A tyrosine in a loop, flanked by a glycine and an arginine, stood out at the binding site on the target, a helix-turn-helix family protein from Bacillaceae. The binder was an antibody Fv. All structures and changes in binding described here were computed, not measured.

Target sequence: MISKRLSELRKKKKWPLQYIADQLNIAKSTYAGYESGYRQPSLEAVKELAQLFETSTDYLLGAADSPEKPDFHTIELTETAMLAHICFTIDGKPLTADDLNQMIAFIRVKREMDSTQPHHQ

Starting design: VH: QVQLVQSGAEVKKPGASVKVSCKAFGYTFTDYVIHWVRQAPGQGLEWVGWIETEEGGTKYAQKFQGRVTMTRDTSISTAYMELSRLRSDDTAVYYCARVDLEDDRQGMDVWGQGTMVTVSS VL: DIQMTQSPSSVSASVGDRVTIACRASQDNGGDLNWYQQRPGKAPQLLIYATDNLQSGVPSRFSGSGSGTDFTLTINSLQPEDFATYYCQQKYNGSFTFGGGTKLEIK

The two are predicted to dock like this:
């Protein structure tokens, strides 16, 4: 459902239709047609729109549920769904789920100890 | 004087085809999408489909896919709906209505007068 | 696909009454909803677009509200000319869908 997702993304950015049309070098009416569903964007236009909105082509085409591109700079170790397709290794050997849980527990304890010390002073 | 003027009533036999015209007056034809909506005697409104008038793209309700063809002639500001392999349950008033291409929320603000199509054995 | 359910299917009311007509979508599409009035023997006419905007020339006694899946049309101080059938309409994935209609009978 690309038309609805384009409309939502543009409104979130508070961009006028003309701005997007200018960025794609197309008529305002053509871009308006994409948002309304009266005109179908080419595959190239979908790619350009994903880049402009800083989202994925999968999101625009309905293959992904989140507009956010994957962020590989931040991984939350307590988010089990986020980690379902990630294998962590140390020295080329995979961590078990138990290894990871112990690492999380260690860091949580360390944080507790740090917060009770005037160390951040 | 914005208006849509439709062709006259038609009586057809089962298995025939009918082509209804919708001529636009008082506005820029290619700024609006033309929708077709039908109403069987004593029944509610049923959406048939639309034609985007500048590029000629169409969308049809699933029920009519394969039996309906929508076209237009921009030189005379006229849209057409052709329904083939007519059945008695296609007896209805067929309306055209316009929707602003650039503002998909404005609805069908101008309607034609309707064309009665009667299919009788 | 979105299915639109209107209720009631008919209502009988007196001049001056307040009438509320409901429209429910089978799923929330994040879209707005339009209302049309059809007088007997006439083409439909747009009353309200985008949930709560009155079309030009529509009396202020008409109002719309709602969000998500639940929408209402309200007529305050019903007038004799309001005898008609009312339809809601929504757009989903480029297709339009009408509710089944609510027939408003005066008296």
């Amino acid at each position: 459902m690309i038309s609805k997702r384009l409309s939502e993304l543009r409104k979130k950015k508070k961009w006028p239709l003309q701005y997007i049309a200018d960025q794609l070098n197309i008529a305002k009416s053509t871009y308006a047609g994409y948002e309304s569903g009266y005109r179908q964007p080419s595959l190239e236009a979908v790619k350009e729109l994903a880049q402009l909105f800083e989202t994925s082509t999968d999101y625009l085409l309905g293959a992904a549920d989140s507009p956010e591109k994957p962020d590989f700079h931040t991984i939350e170790l307590t988010e089990t769904a986020m980690l379902a397709h990630i294998c962590f290794t140390i020295d080329g050997k995979p961590l078990t789920a138990d290894d990871l849980n112990q690492m999380i527990a260690f860091i949580r304890v360390k944080r507790e100890m740090d917060s009770t010390q005037p160390h951040h002073q | 004087q914005v208006q849509l003027v439709q062709s006259g009533a038609e009586v057809k036999k089962p298995g025939a085809s009918v082509k209804v015209s919708c001529k636009a007056f008082g506005y820029t034809f290619t700024d609006y999408v033309i929708h077709w909506v039908r109403q069987a005697p004593g029944q509610g409104l049923e959406w048939v489909g639309w034609i985007e008038t500048e590029e000629g793209g169409t969308k049809y309700a699933q029920k009519f896919q394969g039996r309906v063809t929508m076209t237009r002639d921009t030189s005379i500001s006229t849209a057409y709906m052709e329904l083939s392999r007519l059945r008695s349950d296609d007896t209805a008033v067929y309306y055209c209505a316009r929707v602003d291409l650039e503002d998909d929320r404005q609805g069908m603000d101008v309607w034609g007068q309707g064309t009665m199509v009667t299919v009788s054995s | 696909d979105i299915q639109m359910t209107q209720s009631p299917s008919s209502v009988s009311a007196s001049v001056g009454d307040r009438v509320t007509i409901a429209c429910r979508a089978s799923q929330d599409n994040g879209g707005d909803l339009n209302w049309y009035q059809q007088r007997p023997g006439k083409a439909p006419q747009l009353l309200i677009y985008a949930t709560d905007n009155l079309q030009s020339g529509v009396p202020s006694r008409f109002s719309g509200s709602g969000s998500g899946t639940d929408f209402t049309l309200t007529i305050n101080s019903l007038q004799p000319e309001d005898f008609a059938t009312y339809y809601c309409q929504q757009k989903y994935n480029g297709s339009f869908t009408f509710g089944g209609g609510t027939k408003l009978e005066i008296k």

Binder residues carry H: for the heavy chain or L: for the light chain, while target residues have no prefix. Numbering runs sequentially along each chain and follows no antibody scheme.

The first trial combined H:Trp50Val, H:Leu101Glu and L:Phe96Ile. The tryptophan in CDR-H2 lay against Gly37 and Tyr38, the leucine in CDR-H3 rested on Tyr38, and the phenylalanine in CDR-L3 grazed that ring. The variant was dropped, being predicted to bind worse. It could not be placed reliably on the target. Smaller side chains and a new charge may have spoiled the tyrosine's nonpolar surroundings.

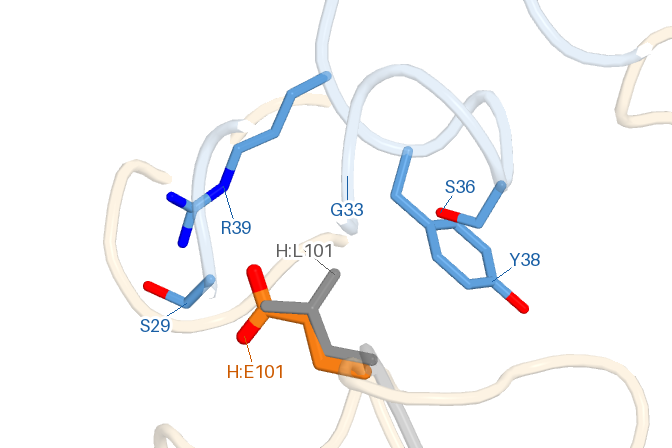
H:Leu101Glu is overlaid on the earlier pose near Ser29 and Tyr38, with the old side chain gray, the new one orange and target residues blue. Throughout, dashed lines are the polar contacts of just the one model drawn; the description keeps to bonds found in a majority of the models.

The second trial made H:Val33Ile, H:Glu102Asp and L:Gln55His. The valine in CDR-H1 touched Tyr38, the glutamate in CDR-H3 formed a salt bridge with Lys28 and lay against Ser29 and Ala32, and the glutamine in CDR-L2 had no lasting contact. Together, the mutations pushed predicted binding downward. No dependable pose emerged to show which was responsible.

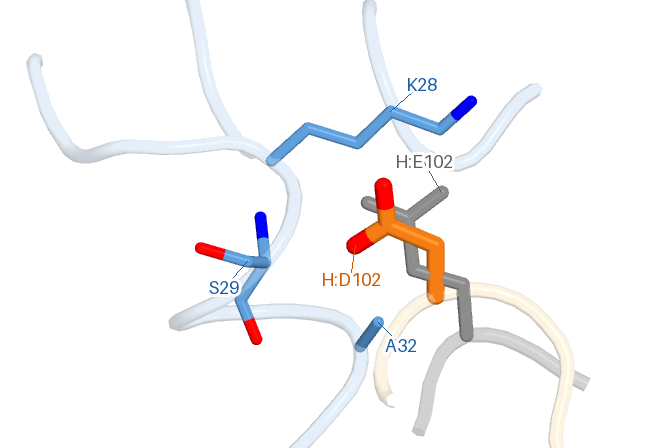
H:Glu102Asp is shown with Lys28, Ser29 and Ala32.

Next, H:Val33Leu, H:Trp50Leu and H:Leu101Asn each replaced a residue resting on Tyr38. Benchmarked against the best design so far, still the starting one, the variant ranked lower for predicted binding. Its placement was uncertain, but reshaping several walls of the pocket around the ring plausibly loosened the fit.

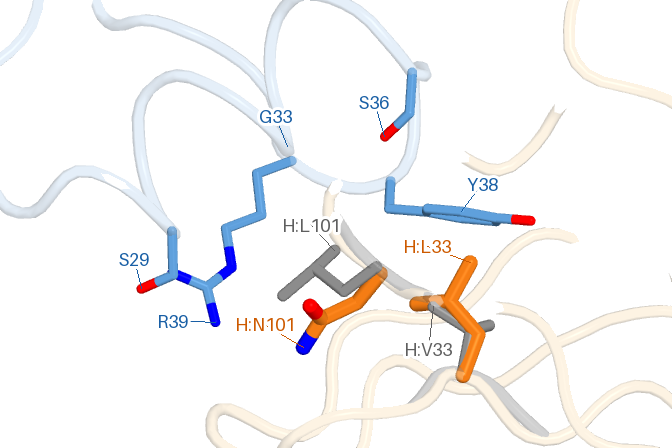
H:Leu101Asn and H:Val33Leu are overlaid on the earlier pose near Ser29, Tyr38 and Arg39.

The fourth trial made H:Leu101Gly alone, removing a side chain that leaned on Tyr38. Modeling suggested that the binder lost affinity, and it yielded no trustworthy pose. Glycine offers no side chain to cover an aromatic ring and makes a loop more flexible, and either effect could account for the loss.

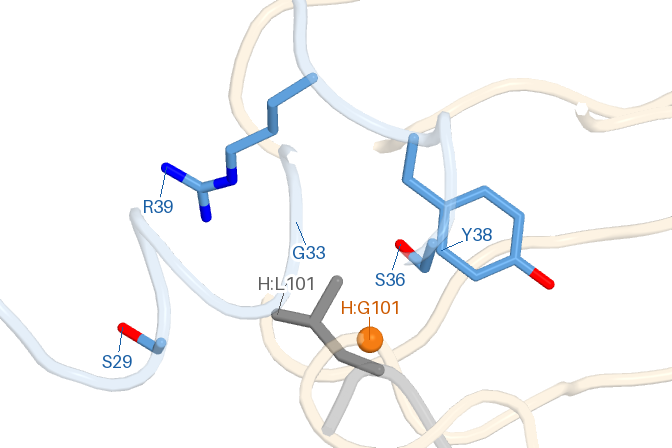
H:Leu101Gly is shown with Ser29, Gly33 and Tyr38.

In CDR-L1, L:Asp28Gln neutralized an aspartate that only brushed Lys4. The mutation was predicted to leave the binder about as able to bind, and it was not kept. The glutamine found no regular partner, and H:His35 stopped packing against Tyr38. The charge near Lys4 apparently mattered little.

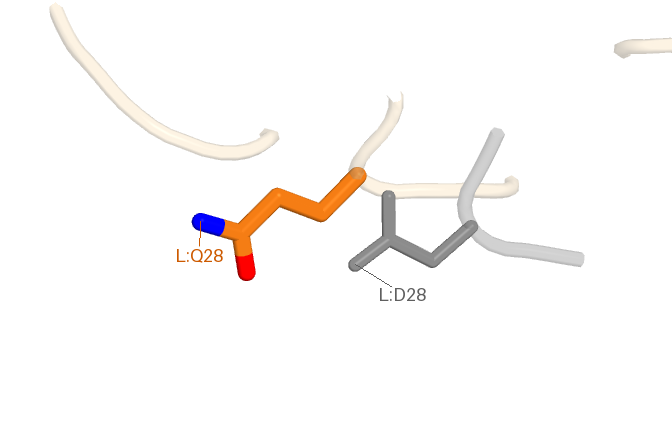
L:Asp28Gln is shown with no target residue close enough to draw.

The sixth trial paired H:His35Asn with L:Asn29Gln. The histidine in CDR-H1 both touched and hydrogen-bonded to Tyr38, while the asparagine in CDR-L1 skimmed Lys4. With these mutations, the modeled strength of the interaction was essentially undisturbed, so the starting design stayed. Neither new residue held a contact, but H:Asp104 gained a hydrogen bond to Tyr38, perhaps making up for the histidine's.

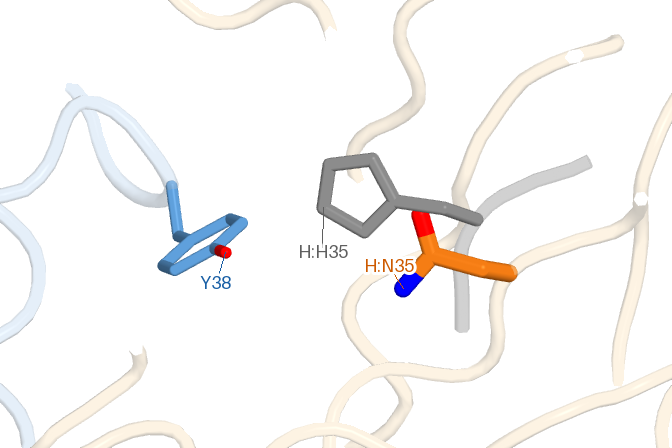
H:His35Asn is shown with Tyr38.

Then came H:Glu52Val, H:Val99Pro and H:Glu102Leu. H:Glu52 in CDR-H2 lay against Tyr38 and Arg39 and formed a salt bridge with the arginine. H:Val99 in CDR-H3 touched Tyr38, and H:Glu102 paired with Lys28. The variant was one to drop, with weaker computed binding and no reliable pose. Lost salt bridges or proline's constraint on the backbone could have been the cause.

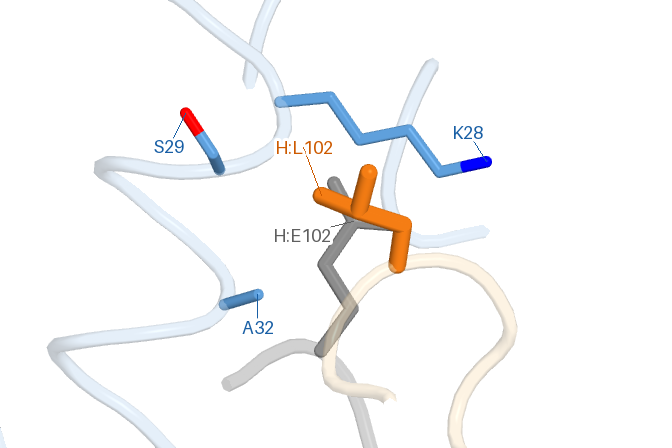
H:Glu102Leu is shown with Lys28, Ser29 and Ala32.

The eighth trial, L:Gly30Pro, changed a CDR-L1 glycine that had no consistent contact. Basically, it moved predicted binding nowhere and was set aside. The proline just reached Lys4, suggesting that this edge of the interface tolerated a stiffer backbone without profiting from it.

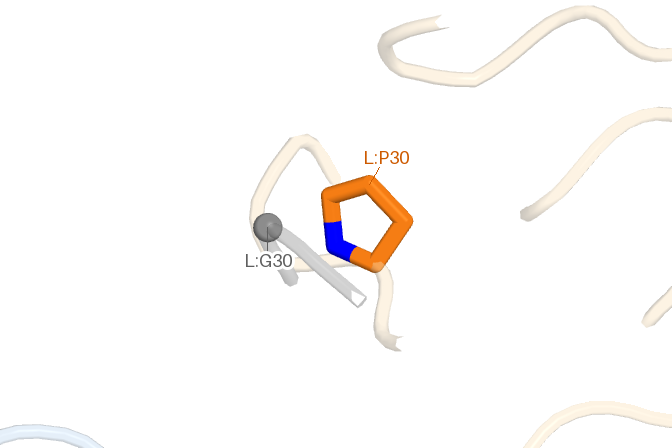
L:Gly30Pro is shown with the old binder overlaid on the new pose and no target residue within drawing range.

The ninth trial joined H:Glu52Asp and H:Glu102Ala, shortening one acid paired with Arg39 and removing the one paired with Lys28. Benchmarked against the starting design, the variant ranked higher for predicted binding and became the best design so far. H:Asp52 kept the salt bridge to Arg39, H:Ala102 sat against Ser29, and H:Leu101 gained contact with Arg39, although L:Lys91 lost its hydrogen bond to the Ser36 backbone. The Lys28 bridge thus seemed dispensable, as exposed salt bridges often are, but neither mutation could be credited alone.

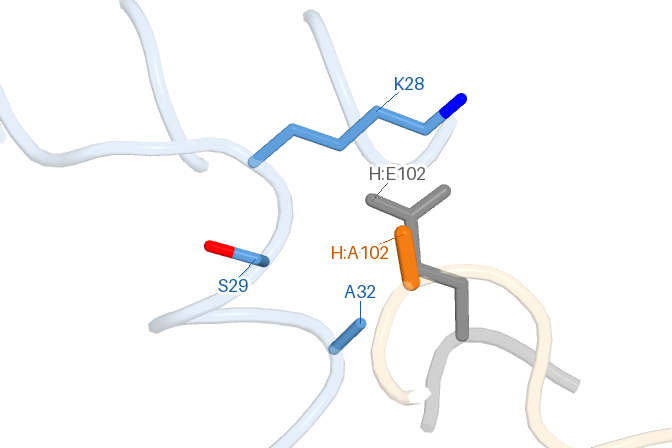
H:Glu102Ala is shown with Lys28, Ser29 and Ala32.

On that design, H:Asp104Glu lengthened a CDR-H3 acid that rested on Ser36. Modeling suggested a loss of affinity, so the aspartate stayed. The glutamate formed salt bridges with Arg10 and Lys11 but also approached the negatively charged Glu35. Repulsion may have offset the new pairings in this setting, though the contacts alone did not settle the matter.

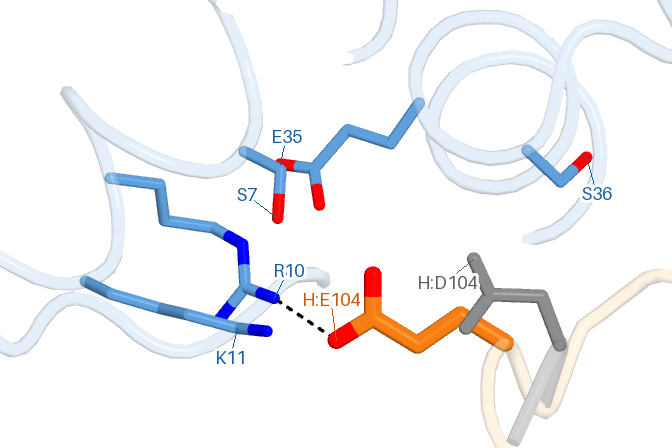
H:Asp104Glu is shown with Arg10, Lys11, Glu35 and Ser36.

The eleventh trial, H:Gln106Asn, shortened a CDR-H3 residue with no stable hold on the target. The mutation was predicted to leave the binder better able to bind, and it was carried forward. The asparagine made no lasting contact either, while L:Phe96 settled against Tyr38 and H:Leu101 left Arg39. The benefit was probably indirect, through the shape of the loop.

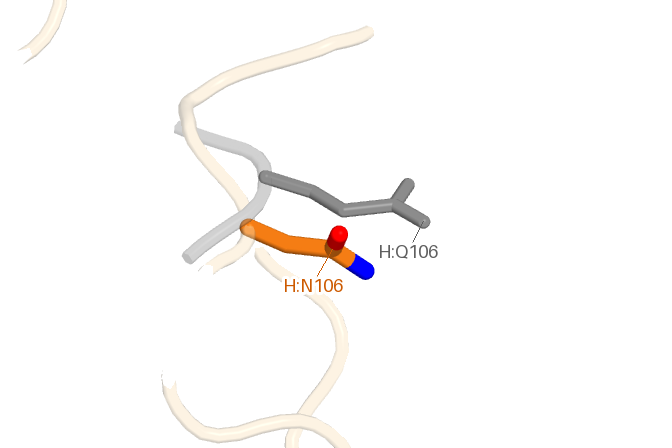
H:Gln106Asn is shown with no target residue near enough to draw.

The twelfth trial combined H:Asp103Ala, H:Asp104Glu and L:Gly94Ala. H:Asp103 grazed Leu17 and Ala32, H:Asp104 by now paired with Arg10 close to Glu35, and L:Gly94 in CDR-L3 brushed Ser36 and Gly37. Under these mutations, the computed strength of the interaction was about unchanged, and none was kept. H:Ala103 remained marginal, H:Glu104 held the salt bridge while lying along Arg10 and Leu17, and L:Ala94 met Gly37. The added packing may have been balanced by some cost of losing H:Asp103.

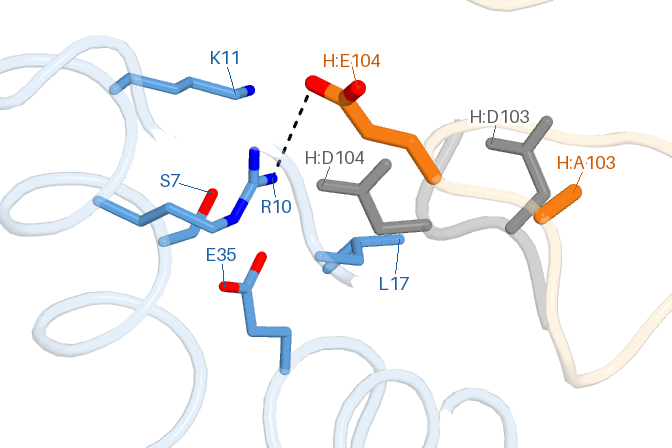
H:Asp104Glu and H:Asp103Ala are shown with Arg10, Leu17 and Glu35.

Next, H:Leu101His replaced the leucine, which now rested on both Ser29 and Tyr38. This variant was dropped, as it was predicted to bind far worse. No convincing pose was found. Histidine is bulky but flat and polar, so this result and the glycine one suggested a need for nonpolar bulk of leucine's shape.

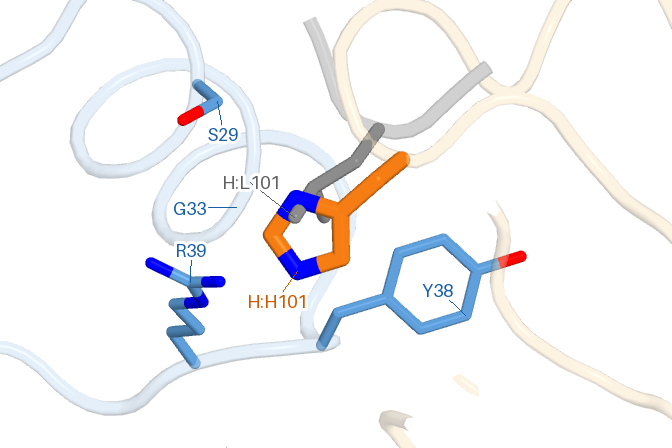
H:Leu101His is shown with Ser29, Gly33, Tyr38 and Arg39.

The fourteenth trial revisited H:Asp104Glu and L:Gly94Ala, now with H:Gly107Tyr. The aspartate paired with Arg10, L:Gly94 lightly touched Ser36 and Gly37, and H:Gly107 in CDR-H3 had no regular contact. The set pushed predicted binding upward, and all three mutations were kept.

H:Glu104 bridged to Arg10 and touched Leu17, still near Glu35. L:Ala94 lay against Gly37 and Tyr38, and its backbone hydrogen-bonded to that of Ser36. H:Asn106 gained a hydrogen bond to Ser36 and contact with Tyr38, which L:Phe96 gave up. H:Tyr107 had no steady partner on the target and may have braced the loop. However, this variant also differed from that of the twelfth trial in retaining H:Asp103, so the tyrosine's effect was not isolated.

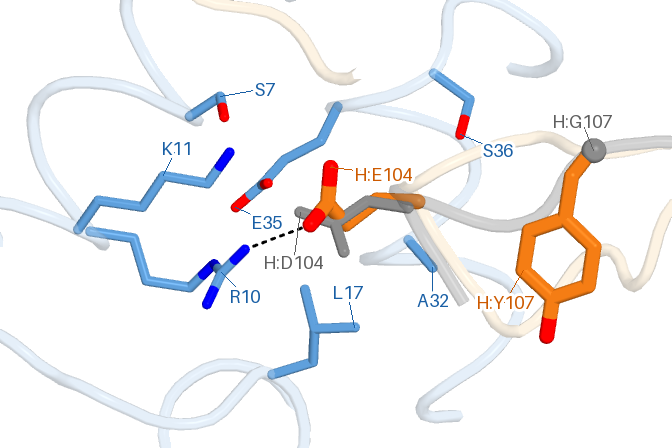
H:Asp104Glu and H:Gly107Tyr are shown with Arg10, Leu17, Glu35 and Ser36.

In CDR-H2, H:Glu55Asp shortened a glutamate that lay along Arg39 and formed a salt bridge with it. Benchmarked against the best design so far, the variant ranked far lower for predicted binding and was rejected. The aspartate kept the bridge but lost the packing. H:Glu104 also left Leu17, and H:Asn106 let go of Ser36 and Tyr38, although L:Lys91 regained its bond to Ser36. Reaching the arginine with a shorter side chain may have pulled the interface out of position.

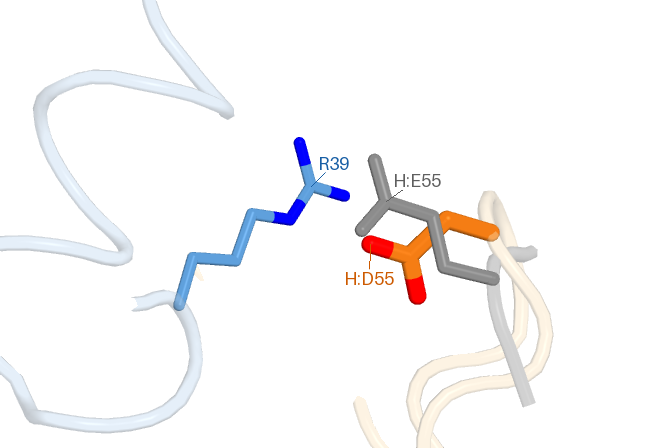
H:Glu55Asp is shown with Arg39.

The overall best design came from the fourteenth trial and carried H:Glu52Asp, H:Glu102Ala, H:Asp104Glu, H:Gln106Asn, H:Gly107Tyr and L:Gly94Ala. It was predicted to bind far better than the start, with moderate confidence in the modeled interface.

Final design: VH: QVQLVQSGAEVKKPGASVKVSCKAFGYTFTDYVIHWVRQAPGQGLEWVGWIDTEEGGTKYAQKFQGRVTMTRDTSISTAYMELSRLRSDDTAVYYCARVDLADERNYMDVWGQGTMVTVSS VL: DIQMTQSPSSVSASVGDRVTIACRASQDNGGDLNWYQQRPGKAPQLLIYATDNLQSGVPSRFSGSGSGTDFTLTINSLQPEDFATYYCQQKYNASFTFGGGTKLEIK

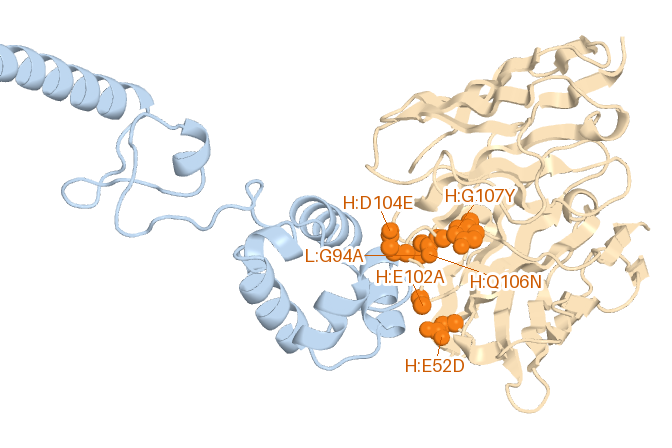
The final complex is shown with the target pale blue, the binder pale orange and side chains that differ from the start as orange spheres.

For this target, the predictions favored a binder that enclosed Tyr38 with the nonpolar side chains of H:Val33, H:Trp50, H:Val99 and H:Leu101 and gave it a hydrogen-bond partner such as H:His35. They favored acids around Arg39, namely H:Asp52, H:Glu54 and a full-length H:Glu55. In combination with other mutations, they also favored small side chains at H:102 and L:94, close against Ser29 and Gly37 respectively, and a glutamate at H:104 reaching Arg10 and Leu17. An asparagine at H:106 was preferred to glutamine and eventually bonded to Ser36.

The changes to avoid were glycine or polar residues at H:101, shortening H:Glu55, lengthening H:Asp104 on its own, and rebuilding several sides of the tyrosine's pocket at once. The CDR-L1 mutations made little predicted difference, and extra salt bridges were no guarantee of better predicted binding.